# Nanobody mutations against an allene oxide cyclase barrel-like protein

The target was an allene oxide cyclase barrel-like domain-containing protein from Propionibacteriales.

Target sequence, possibly one domain of the protein: MTAVLGSAAAVCAFSIPAASANSPAQHFVQDATGDVLDCGSVVYSITSGSIKLVLHEGTSASGNTNVTGTVTTQAVVAKDEAGNVYSVRGTEWFGATENAQQGTFQATFTAELQVVAKGSGRVDNVKVMEHITIVNDNVNEFDFGTCVAP

Starting nanobody, numbered sequentially along the chain: QVQLQESGGGLVQAGGSLRLSCAASGQTDFIVIMGWFRQAPGKEREFVALIFLAFGRTYYADSVQGRFTISRDNAETTVYLQMNSLKPEDTAVYYCAAKALFRISSSGLFDYWGQGTQVTVSS

Predicted starting complex, target first:
């Protein structure tokens, strides 16, 4: 991995002033080669391209902390098991909140990606939401979504 | 593809300490959350601790708050669980888990799990 991982670690070293302050956005890029989009009946394996992550962190006046981020594709190419080639375009968003006063944690991850074949156009849509809450040592997970042919 | 390898489990007397390690390898750059869960015989798996890797923010289960500390080593994408003032109730298999971005069709929030390490706290 490039310097992107080191940048993520460096953010942890910065002091954040009292409750109303937010840290600057952090930017990371990762080679996406080898990643997999598993749509059940078809599996798309990434053969080239990268993903860019932009992160924000904030602390509210009430002491809640939140992290939000977006992942966007940059020239991502995939293939299926038969060797057909596609481009993959879109965004994954995530948000996570820790509420120290109430002792709760929650996070949501949402992906909206388009899988596009030359000459055939969009052949699949990835719409996935994942959510977790943690309250009083109890973990509740929710996973909703699918790959939906257009 | 990410592999998680736990280590550091074992037998310890009540009041003692152990340090668990979880090393992540593979495409670790977009791992955004790592955490520890535990499962005692006959019980459901329960949350122990998690850390946001980008900002180092941590969250703990009420049952371990003040006794356990999750931390990280950025050079190798390794997280640790320092367990102090151990009680017999802490006896369980401890699992490391990770959430990575750009993952589709995962079951549950955490995409990757280690094989677990046994912690046994004797009276």
């Amino acid at each position: 991995m490039t310097a992107v991982l080191g940048s993520a670690a460096a953010v942890c070293a910065f002091s954040i002033p009292a409750a109303s302050a937010n840290s600057p956005a952090q930017h990371f890029v990762q080679d996406a080669t080898g990643d997999v989009l598993d749509c059940g009946s078809v599996v798309y394996s990434i053969t080239s391209g990268s993903i860019k992550l932009v992160l924000h962190e904030g602390t509210s006046a009430s002491g809640n902390t939140n992290v939000t981020g977006t992942v966007t594709t940059q020239a991502v190419v995939a293939k299926d098991e038969a060797g057909n080639v596609y481009s993959v375009r879109g965004t994954e968003w995530f948000g996570a909140t820790e509420n120290a006063q109430q002792g709760t944690f929650q996070a949501t991850f949402t992906a909206e990606l388009q899988v596009v074949a030359k000459g055939s156009g969009r052949v699949d849509n990835v719409k996935v939401m994942e959510h977790i809450t943690i309250v009083n040592d109890n973990v509740n997970e929710f996973d909703f979504g699918t790959c939906v042919a257009p | 593809q990410v592999q998680l390898q736990e280590s550091g489990g074992g037998l310890v007397q009540a009041g003692g300490s152990l340090r668990l390690s979880c090393a992540a390898s593979g495409q670790t750059d977009f791992i955004v959350i790592m955490g520890w869960f535990r499962q005692a015989p006959g019980k459901e798996r329960e949350f122990v601790a998690l850390i946001f890797l980008a900002f180092g923010r941590t969250y703990y289960a009420d049952s371990v708050q003040g006794r356990f500390t999750i931390s990280r080593d950025n050079a190798e994408t390794t997280v640790y669980l320092q367990m102090n003032s151990l009680k017999p109730e802490d006896t369980a298999v401890y699992y490391c888990a990770a959430k990575a971005l750009f993952r589709i069709s995962s079951s549950g929030l955490f995409d990757y799990w280690g094989q677990g390490t046994q912690v046994t706290v004797s009276s």

Nothing was assayed, and every structure and effect on binding described here was predicted by a model.

Trial 1. Phe102Val changed a CDR3 residue that lay against target Asp35, Ile51, Thr73 and Leu113, its backbone hydrogen-bonded to Glu92. Of note, the mutation was predicted to weaken affinity greatly. The variant could not be placed reliably on the target, probably because valine was too short to fill the largely nonpolar site left by the ring. The starting design remained the baseline.

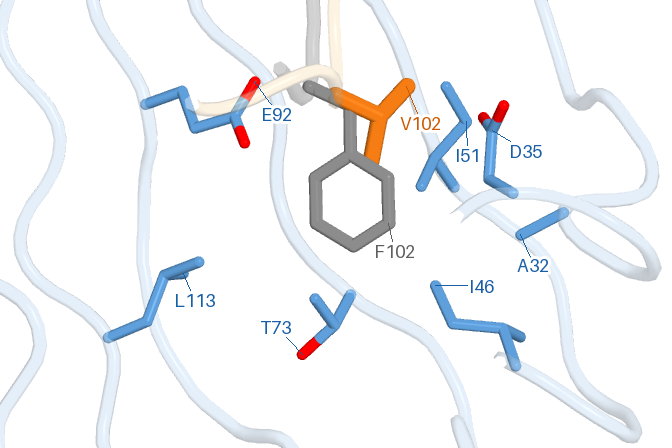
Phe102Val, with the old side chain in gray, the new in orange, and target residues including Ile51, Glu92 and Leu113 in blue. These views use one predicted model apiece and draw its polar contacts as dashes; the text goes by what most predictions agree on, which may be fewer bonds.

Trial 2. Phe30Tyr, Leu50Ile and Ser107Tyr came together. On the target, binder Phe30 had contacted Gln30, Ile51 and Leu53, Leu50 had met Phe105, and Ser107 had grazed Asp143. Relative to the baseline, predicted affinity was sharply lowered, and the set was dropped. No dependable pose emerged. A hydroxyl may have been unwelcome beside target Ile51, but no mutation was isolated.

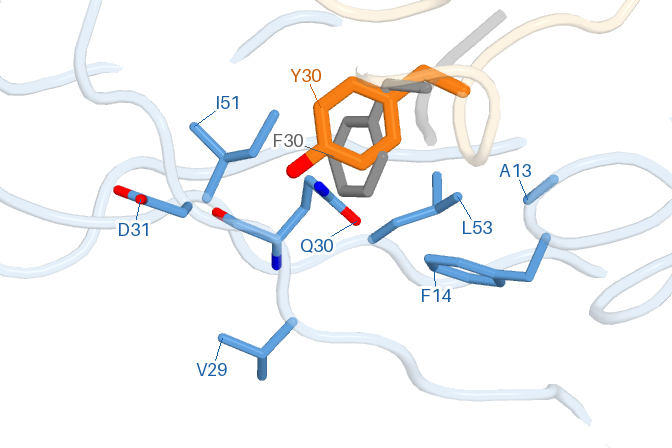
Phe30Tyr with target Gln30, Ile51 and Leu53.

Trial 3. The mutations were Asp29Tyr, Leu53Val and Arg57Asn. Binder Asp29 had rested on target Gln30, binder Leu53 had no lasting partner, and Arg57 had touched target Thr65 and formed a salt bridge with Glu57. In terms of predicted binding, the set was neither a gain nor a loss, and the baseline stood. In a shifted pose, Tyr29 still met target Gln30 and Asn57 still met Thr65, suggesting that the lost salt bridge was dispensable.

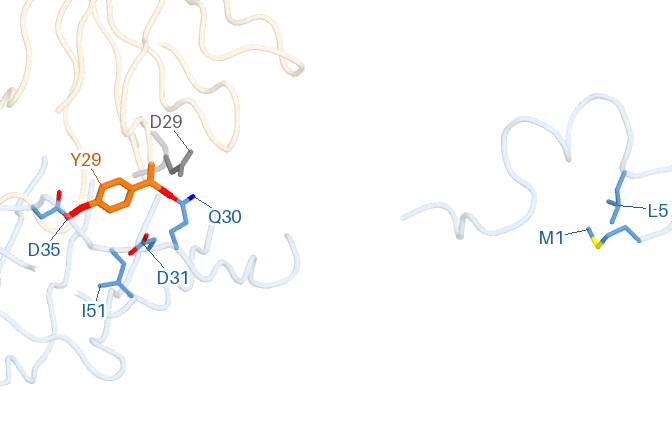
Asp29Tyr with target Gln30, Asp31 and Asp35.

Trial 4. Phe55Tyr, Tyr59Ala and Leu109Tyr were combined. Phe55 had contacted target Leu55, His56, Glu57 and Val67. Tyr59 had covered target Gly103 to Phe105 and Ile134, hydrogen-bonding to the Gly103 backbone. Leu109 had touched target Phe109 and Ile132, with a backbone hydrogen bond to Glu141. The set left predicted affinity about as it was and was not kept. The binder moved, bringing Tyr55 to target Thr65, Asn66 and Val67 and Tyr109 to Glu130 and Phe142, while Ala59 retained only Ile134. New contacts, including a backbone hydrogen bond between binder Tyr60 and target Asp137, may have offset the losses.

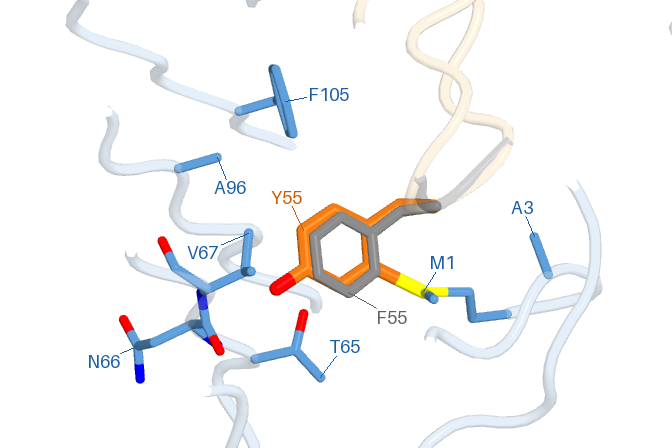
Phe55Tyr with target Thr65, Asn66 and Val67, the old binder laid onto the new pose.

Trial 5. This trial made Ile33Tyr, Phe55Leu and Ser106Tyr. Ile33 had leaned on target Phe109, Phe55 on the patch around target Leu55 and Val67, and Ser106 had skimmed target Glu130 and Asp143. Against the baseline, computed affinity was much lower, and the variant was discarded. It had no reliable pose, so the cause was unclear, though tyrosine may have been too bulky against target Phe109.

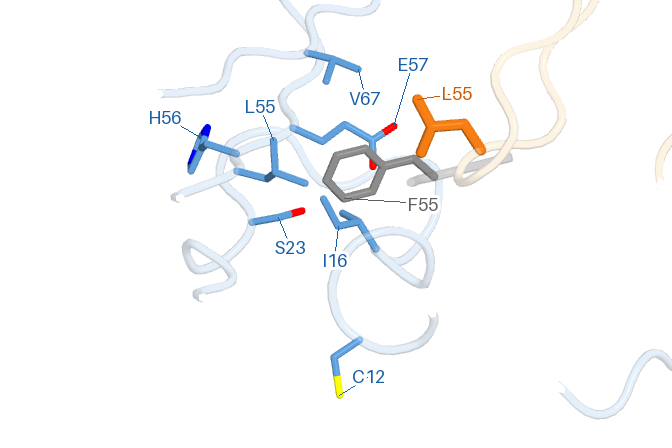
Phe55Leu with target Leu55, His56, Glu57 and Val67.

Trial 6. Asp29Asn in CDR1 accompanied Ala54Trp and Phe55Ile in CDR2. Asp29 had touched target Gln30, Ala54 had only just reached target Leu55, and Phe55 had covered target Leu55 to Glu57 and Val67. For predicted binding, this was an improvement, and it became the baseline. The pose shifted, with Trp54 spread across target Phe28, Gln30, Leu53 and Leu55. Ile55 kept target Leu55, Glu57 and Val67, and Asn29 hydrogen-bonded to the target Asp31 backbone. Binder Phe30 exchanged target Leu53 for Ala32 and Asp35. Burial of nonpolar strand surface plausibly helped, although the credit belonged to the set.

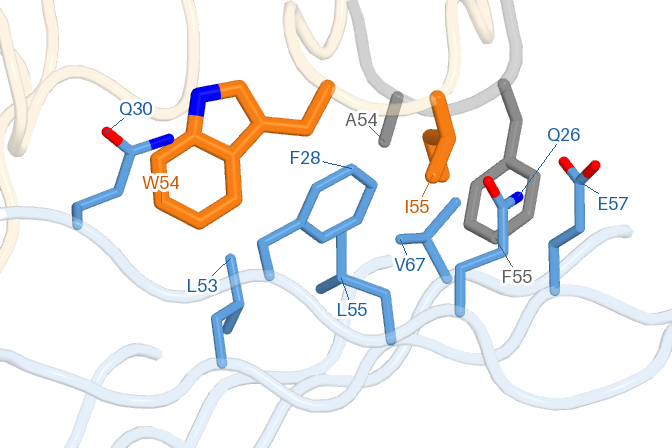
Phe55Ile and Ala54Trp with target Phe28, Leu53, Leu55 and Val67.

Trial 7. Ile55Phe, Ser107Arg and Leu109Glu were tried together. Ile55 had contacted target Leu55, Glu57 and Val67, Ser107 had brushed target Asp143, and Leu109 had engaged target Phe109, Ile132 and Glu141. The set was predicted to weaken affinity severely and was dropped. In an altered pose, Phe55 kept only Val67, Arg107 still brushed Asp143, and binder Tyr59 lost its hydrogen bond to target Gly103. Glu109 made only faint contact with target Glu130 and Glu141, whose like charges may have repelled it.

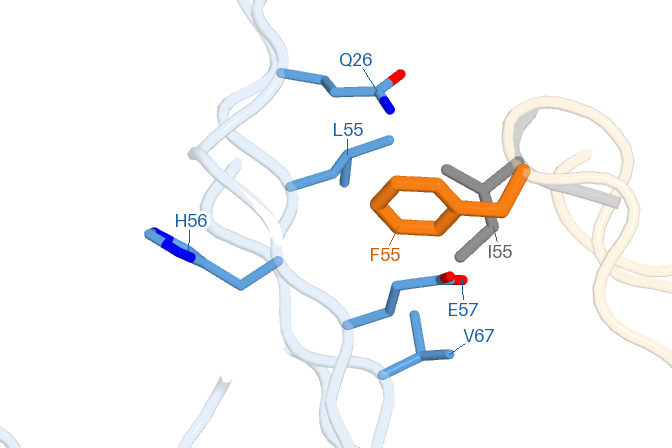
Ile55Phe with target Leu55, Glu57 and Val67.

Trial 8. The mutations were Leu53Trp, Ile104Val and Leu109Ser. Binder Leu53 had no regular contact, Ile104 lay on target Val126 and Gly145, and Leu109 met target Phe109, Ile132 and Glu141. Relative to the baseline, predicted affinity was raised, and all three were carried forward. Trp53 still had no steady partner, and Val104 kept Val126. Ser109 gave up target Phe109 but sat against Ile132 and Glu141, preserving the backbone hydrogen bond to the latter. These contacts did not explain the gain.

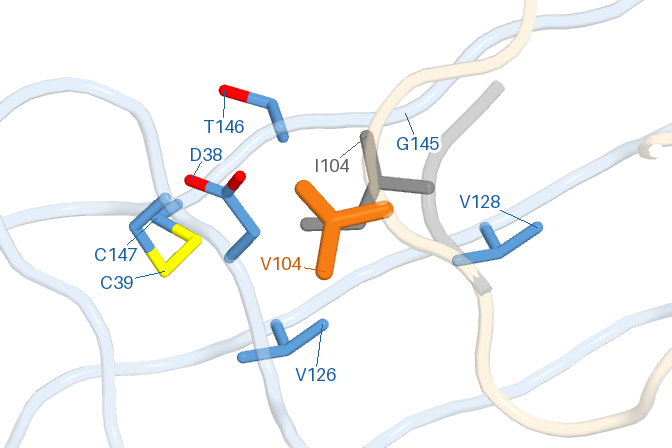
Ile104Val with target Val126, Val128 and Gly145.

Trial 9. Ser107Arg alone replaced a serine in glancing contact with target Asp143. In terms of modelled binding, it was neither a gain nor a loss, and serine stayed. The arginine found no stable partner, which suggested that the other two mutations had driven the loss in trial 7.

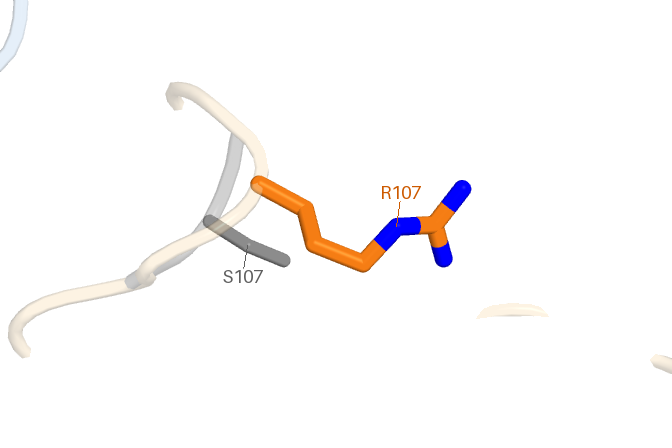
Ser107Arg, with no target residue near enough to be drawn.

Trial 10. Ile55Tyr, Ser106Asn and Ser109Tyr came as a set. Ile55 had touched target Leu55, Glu57 and Val67, Ser106 had grazed target Asp143, and Ser109 had met target Ile132 and Glu141. The set greatly weakened predicted affinity and was discarded. Tyr55 added target Gln26 and His56, Asn106 skimmed Cys39 and Gly40, and Tyr109 traded Ile132 for Val139. Binder Phe52 and Arg57 both lost target Val67, so the added bulk may have displaced neighbors. Both tyrosines had appeared without net cost in trial 4, so any penalty from them probably depended on their surroundings.

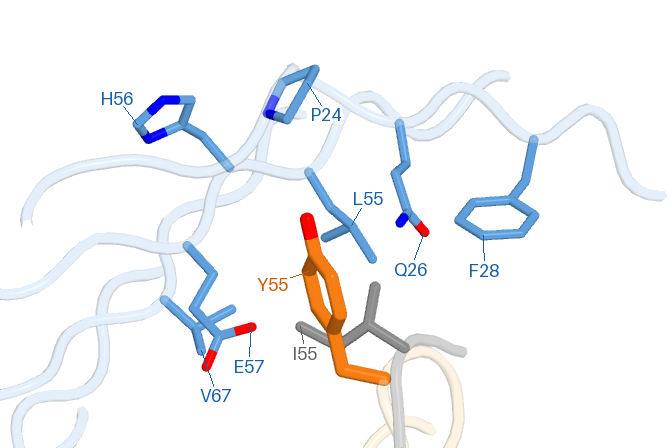
Ile55Tyr with target Gln26, Leu55, His56 and Val67.

Trial 11. Phe30Tyr was joined by Gly56Asp and Ser109Asn. Phe30 had nestled among target Ala32, Asp35, Ile46 and Ile51, Gly56 had no consistent contact, and Ser109 had met target Ile132 and Glu141. Compared with the baseline, which was retained, expected affinity was far lower. Tyr30 hydrogen-bonded to the target Ala32 backbone but lost Ile46, Asp56 found no partner, and Asn109 kept only Glu141. As in trial 2, added polarity at binder position 30 was a possible but unproven cause.

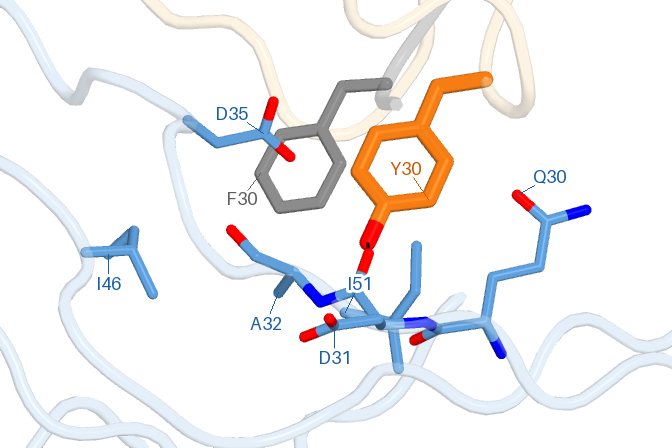
Phe30Tyr with target Ala32, Asp35, Ile46 and Ile51.

Trial 12. This trial made Asn29Leu, Phe30Arg and Ser106Gly. Asn29 had hydrogen-bonded to target Gln30 and the Asp31 backbone, Phe30 had occupied the site by target Ile46 and Ile51, and Ser106 had brushed target Asp143. For predicted binding, the set was a large step backward and was not kept. The pose moved, and Leu29 met target Phe28 and Gln30 without hydrogen bonds, while Gly106 grazed Asp38. Arg30 lost target Ile46 but gained a salt bridge with Asp35 and hydrogen bonds to Gln30 and Asp31. These may not have repaid the cost of taking a charge out of water beside Ile51.

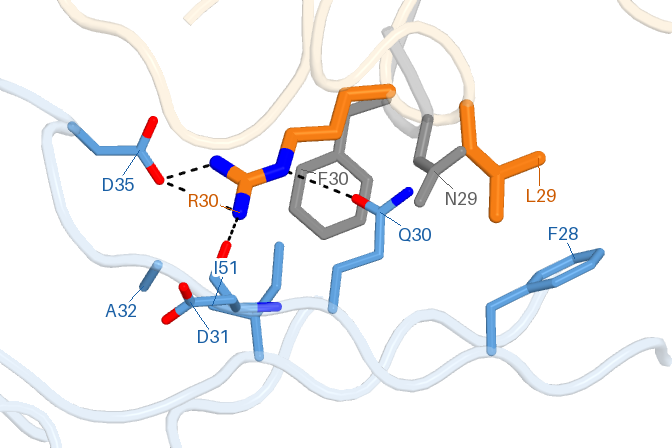
Phe30Arg and Asn29Leu with target Phe28, Gln30, Asp35 and Ile51, the old binder laid onto the new pose.

Trial 13. Phe52Asn, Trp54Arg and Ser106Tyr were combined. Phe52 had contacted target Val67, Phe94, Ala96 and Phe105, Trp54 had covered target Phe28, Gln30, Leu53 and Leu55, and Ser106 had skimmed target Asp143. The set was predicted to weaken affinity drastically, and the baseline stood. No trustworthy pose was found, most likely because polar side chains had replaced two rings on a mainly hydrophobic surface.

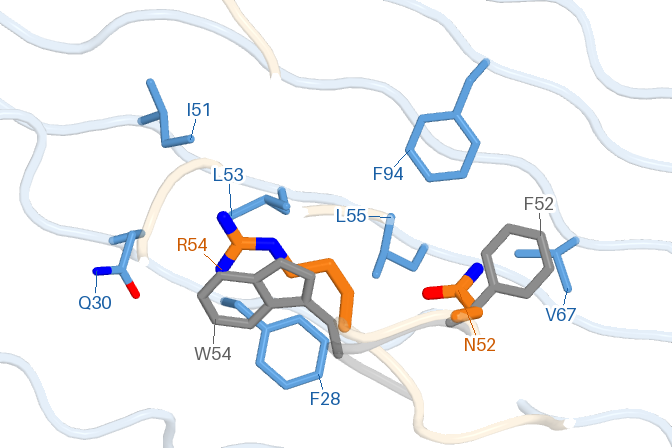
Trp54Arg and Phe52Asn with target Phe28, Leu53, Val67 and Phe94, the variant laid onto the earlier design's pose.

Trial 14. Gly108Pro altered a CDR3 residue lightly touching target Glu130, Glu141 and Asp143. Relative to the baseline, computed affinity was neither raised nor lowered, and glycine stayed. Pro108 grazed only Glu141. Binder Ser109 stopped resting on target Ile132 and Glu141, while Asn29 gained a hydrogen bond to the target Thr33 backbone. These changes presumably were minor or cancelled out.

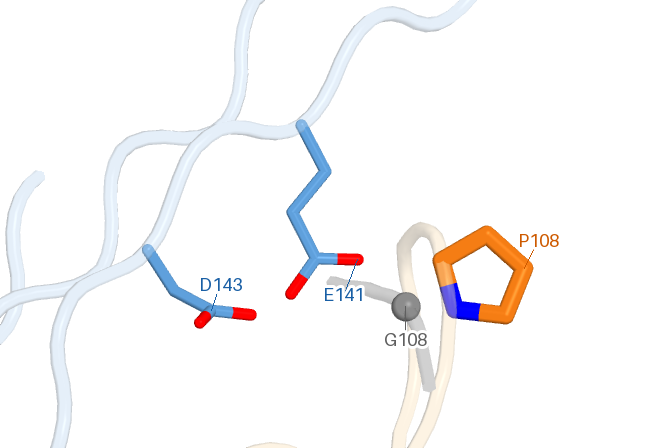
Gly108Pro with target Glu141 and Asp143.

Trial 15. Arg57Val removed a side chain that formed a salt bridge with target Glu57 and touched Val67. In terms of predicted binding, it was about even with the baseline and was not adopted. Valine lay against both residues, while binder Ile55 lost Glu57. As in trial 3, the salt bridge seemed to add little, perhaps because water competed for the charges.

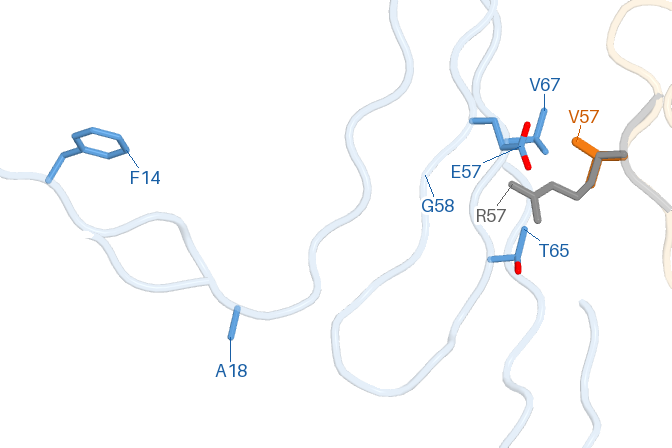
Arg57Val with target Glu57, Thr65 and Val67.

Trial 16. Trp54Phe changed the ring lying over target Phe28, Gln30, Leu53 and Leu55. The mutation improved predicted affinity and entered the baseline. Phe54 kept the same partners, and the backbone of binder Asn29 gained a hydrogen bond to target Gln30. The smaller ring may have fitted the patch more easily and let CDR1 settle beside it.

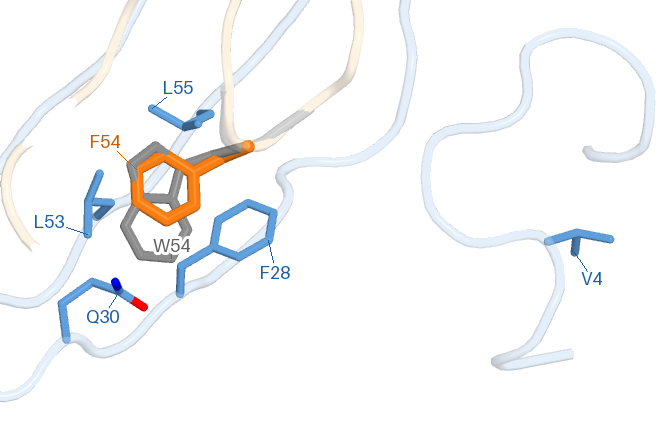
Trp54Phe with target Phe28, Gln30, Leu53 and Leu55.

Trial 17. Phe54Tyr added a hydroxyl to the ring contacting target Phe28, Gln30, Leu53 and Leu55. Against the baseline, modelled affinity was essentially unchanged, and phenylalanine stayed. Tyr54 kept those contacts and hydrogen-bonded to target Gln30, while binder Asn29 lost its backbone bond to that residue. One bond apparently substituted for the other.

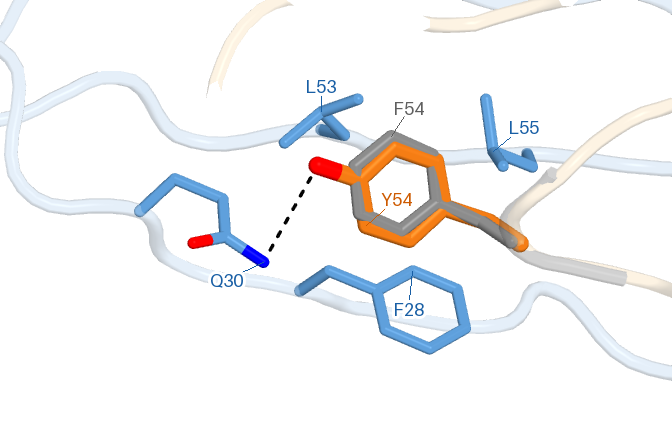
Phe54Tyr with target Phe28, Gln30, Leu53 and Leu55.

The best design came from trial 16 and carried Asp29Asn, Leu53Trp, Ala54Phe, Phe55Ile, Ile104Val and Leu109Ser. It was predicted to bind far better than the starting nanobody, and its interface was modelled with confidence.

Final sequence: QVQLQESGGGLVQAGGSLRLSCAASGQTNFIVIMGWFRQAPGKEREFVALIFWFIGRTYYADSVQGRFTISRDNAETTVYLQMNSLKPEDTAVYYCAAKALFRVSSSGSFDYWGQGTQVTVSS

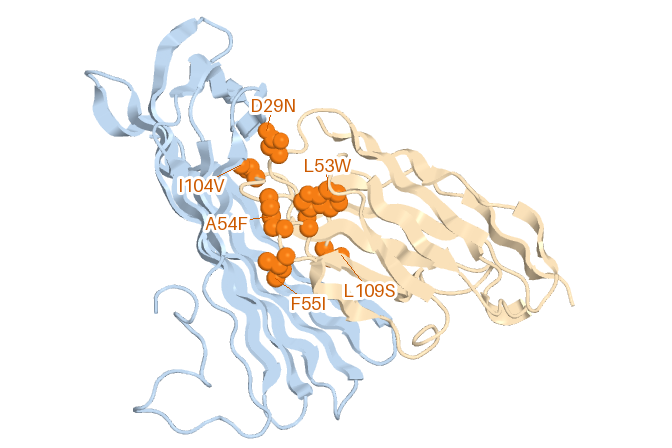
The whole final complex, with the target in pale blue, the binder in pale orange and the side chains that differ from the start as orange spheres.

Overall, the predictions favored a binder that laid hydrophobic side chains across the target's strands. The clearest evidence was at binder position 102, where phenylalanine by target Ile51 and Leu113 far outperformed valine, and at position 54, where phenylalanine or tyrosine suited target Phe28, Leu53 and Leu55 best. Combined mutations gave less direct support for Phe30 by target Ile51, Ile33 on target Phe109, and Phe52 on target Phe94 and Phe105. Once position 54 held a ring, the favored designs had isoleucine rather than another ring at 55. Asn29, Trp53, Val104 and Ser109 also arrived in groups, so their separate worth was unknown, though Asn29 and Ser109 made hydrogen bonds to target Asp31 and Glu141 respectively.

The predictions were largely indifferent to the salt bridge from binder Arg57, to arginine at 107 and to proline at 108. They disfavored shrinking Phe102 to valine, and they disfavored sets that put glutamate at 109 near the target's acidic residues, more polar side chains at 30 or 52, or arginine at 54.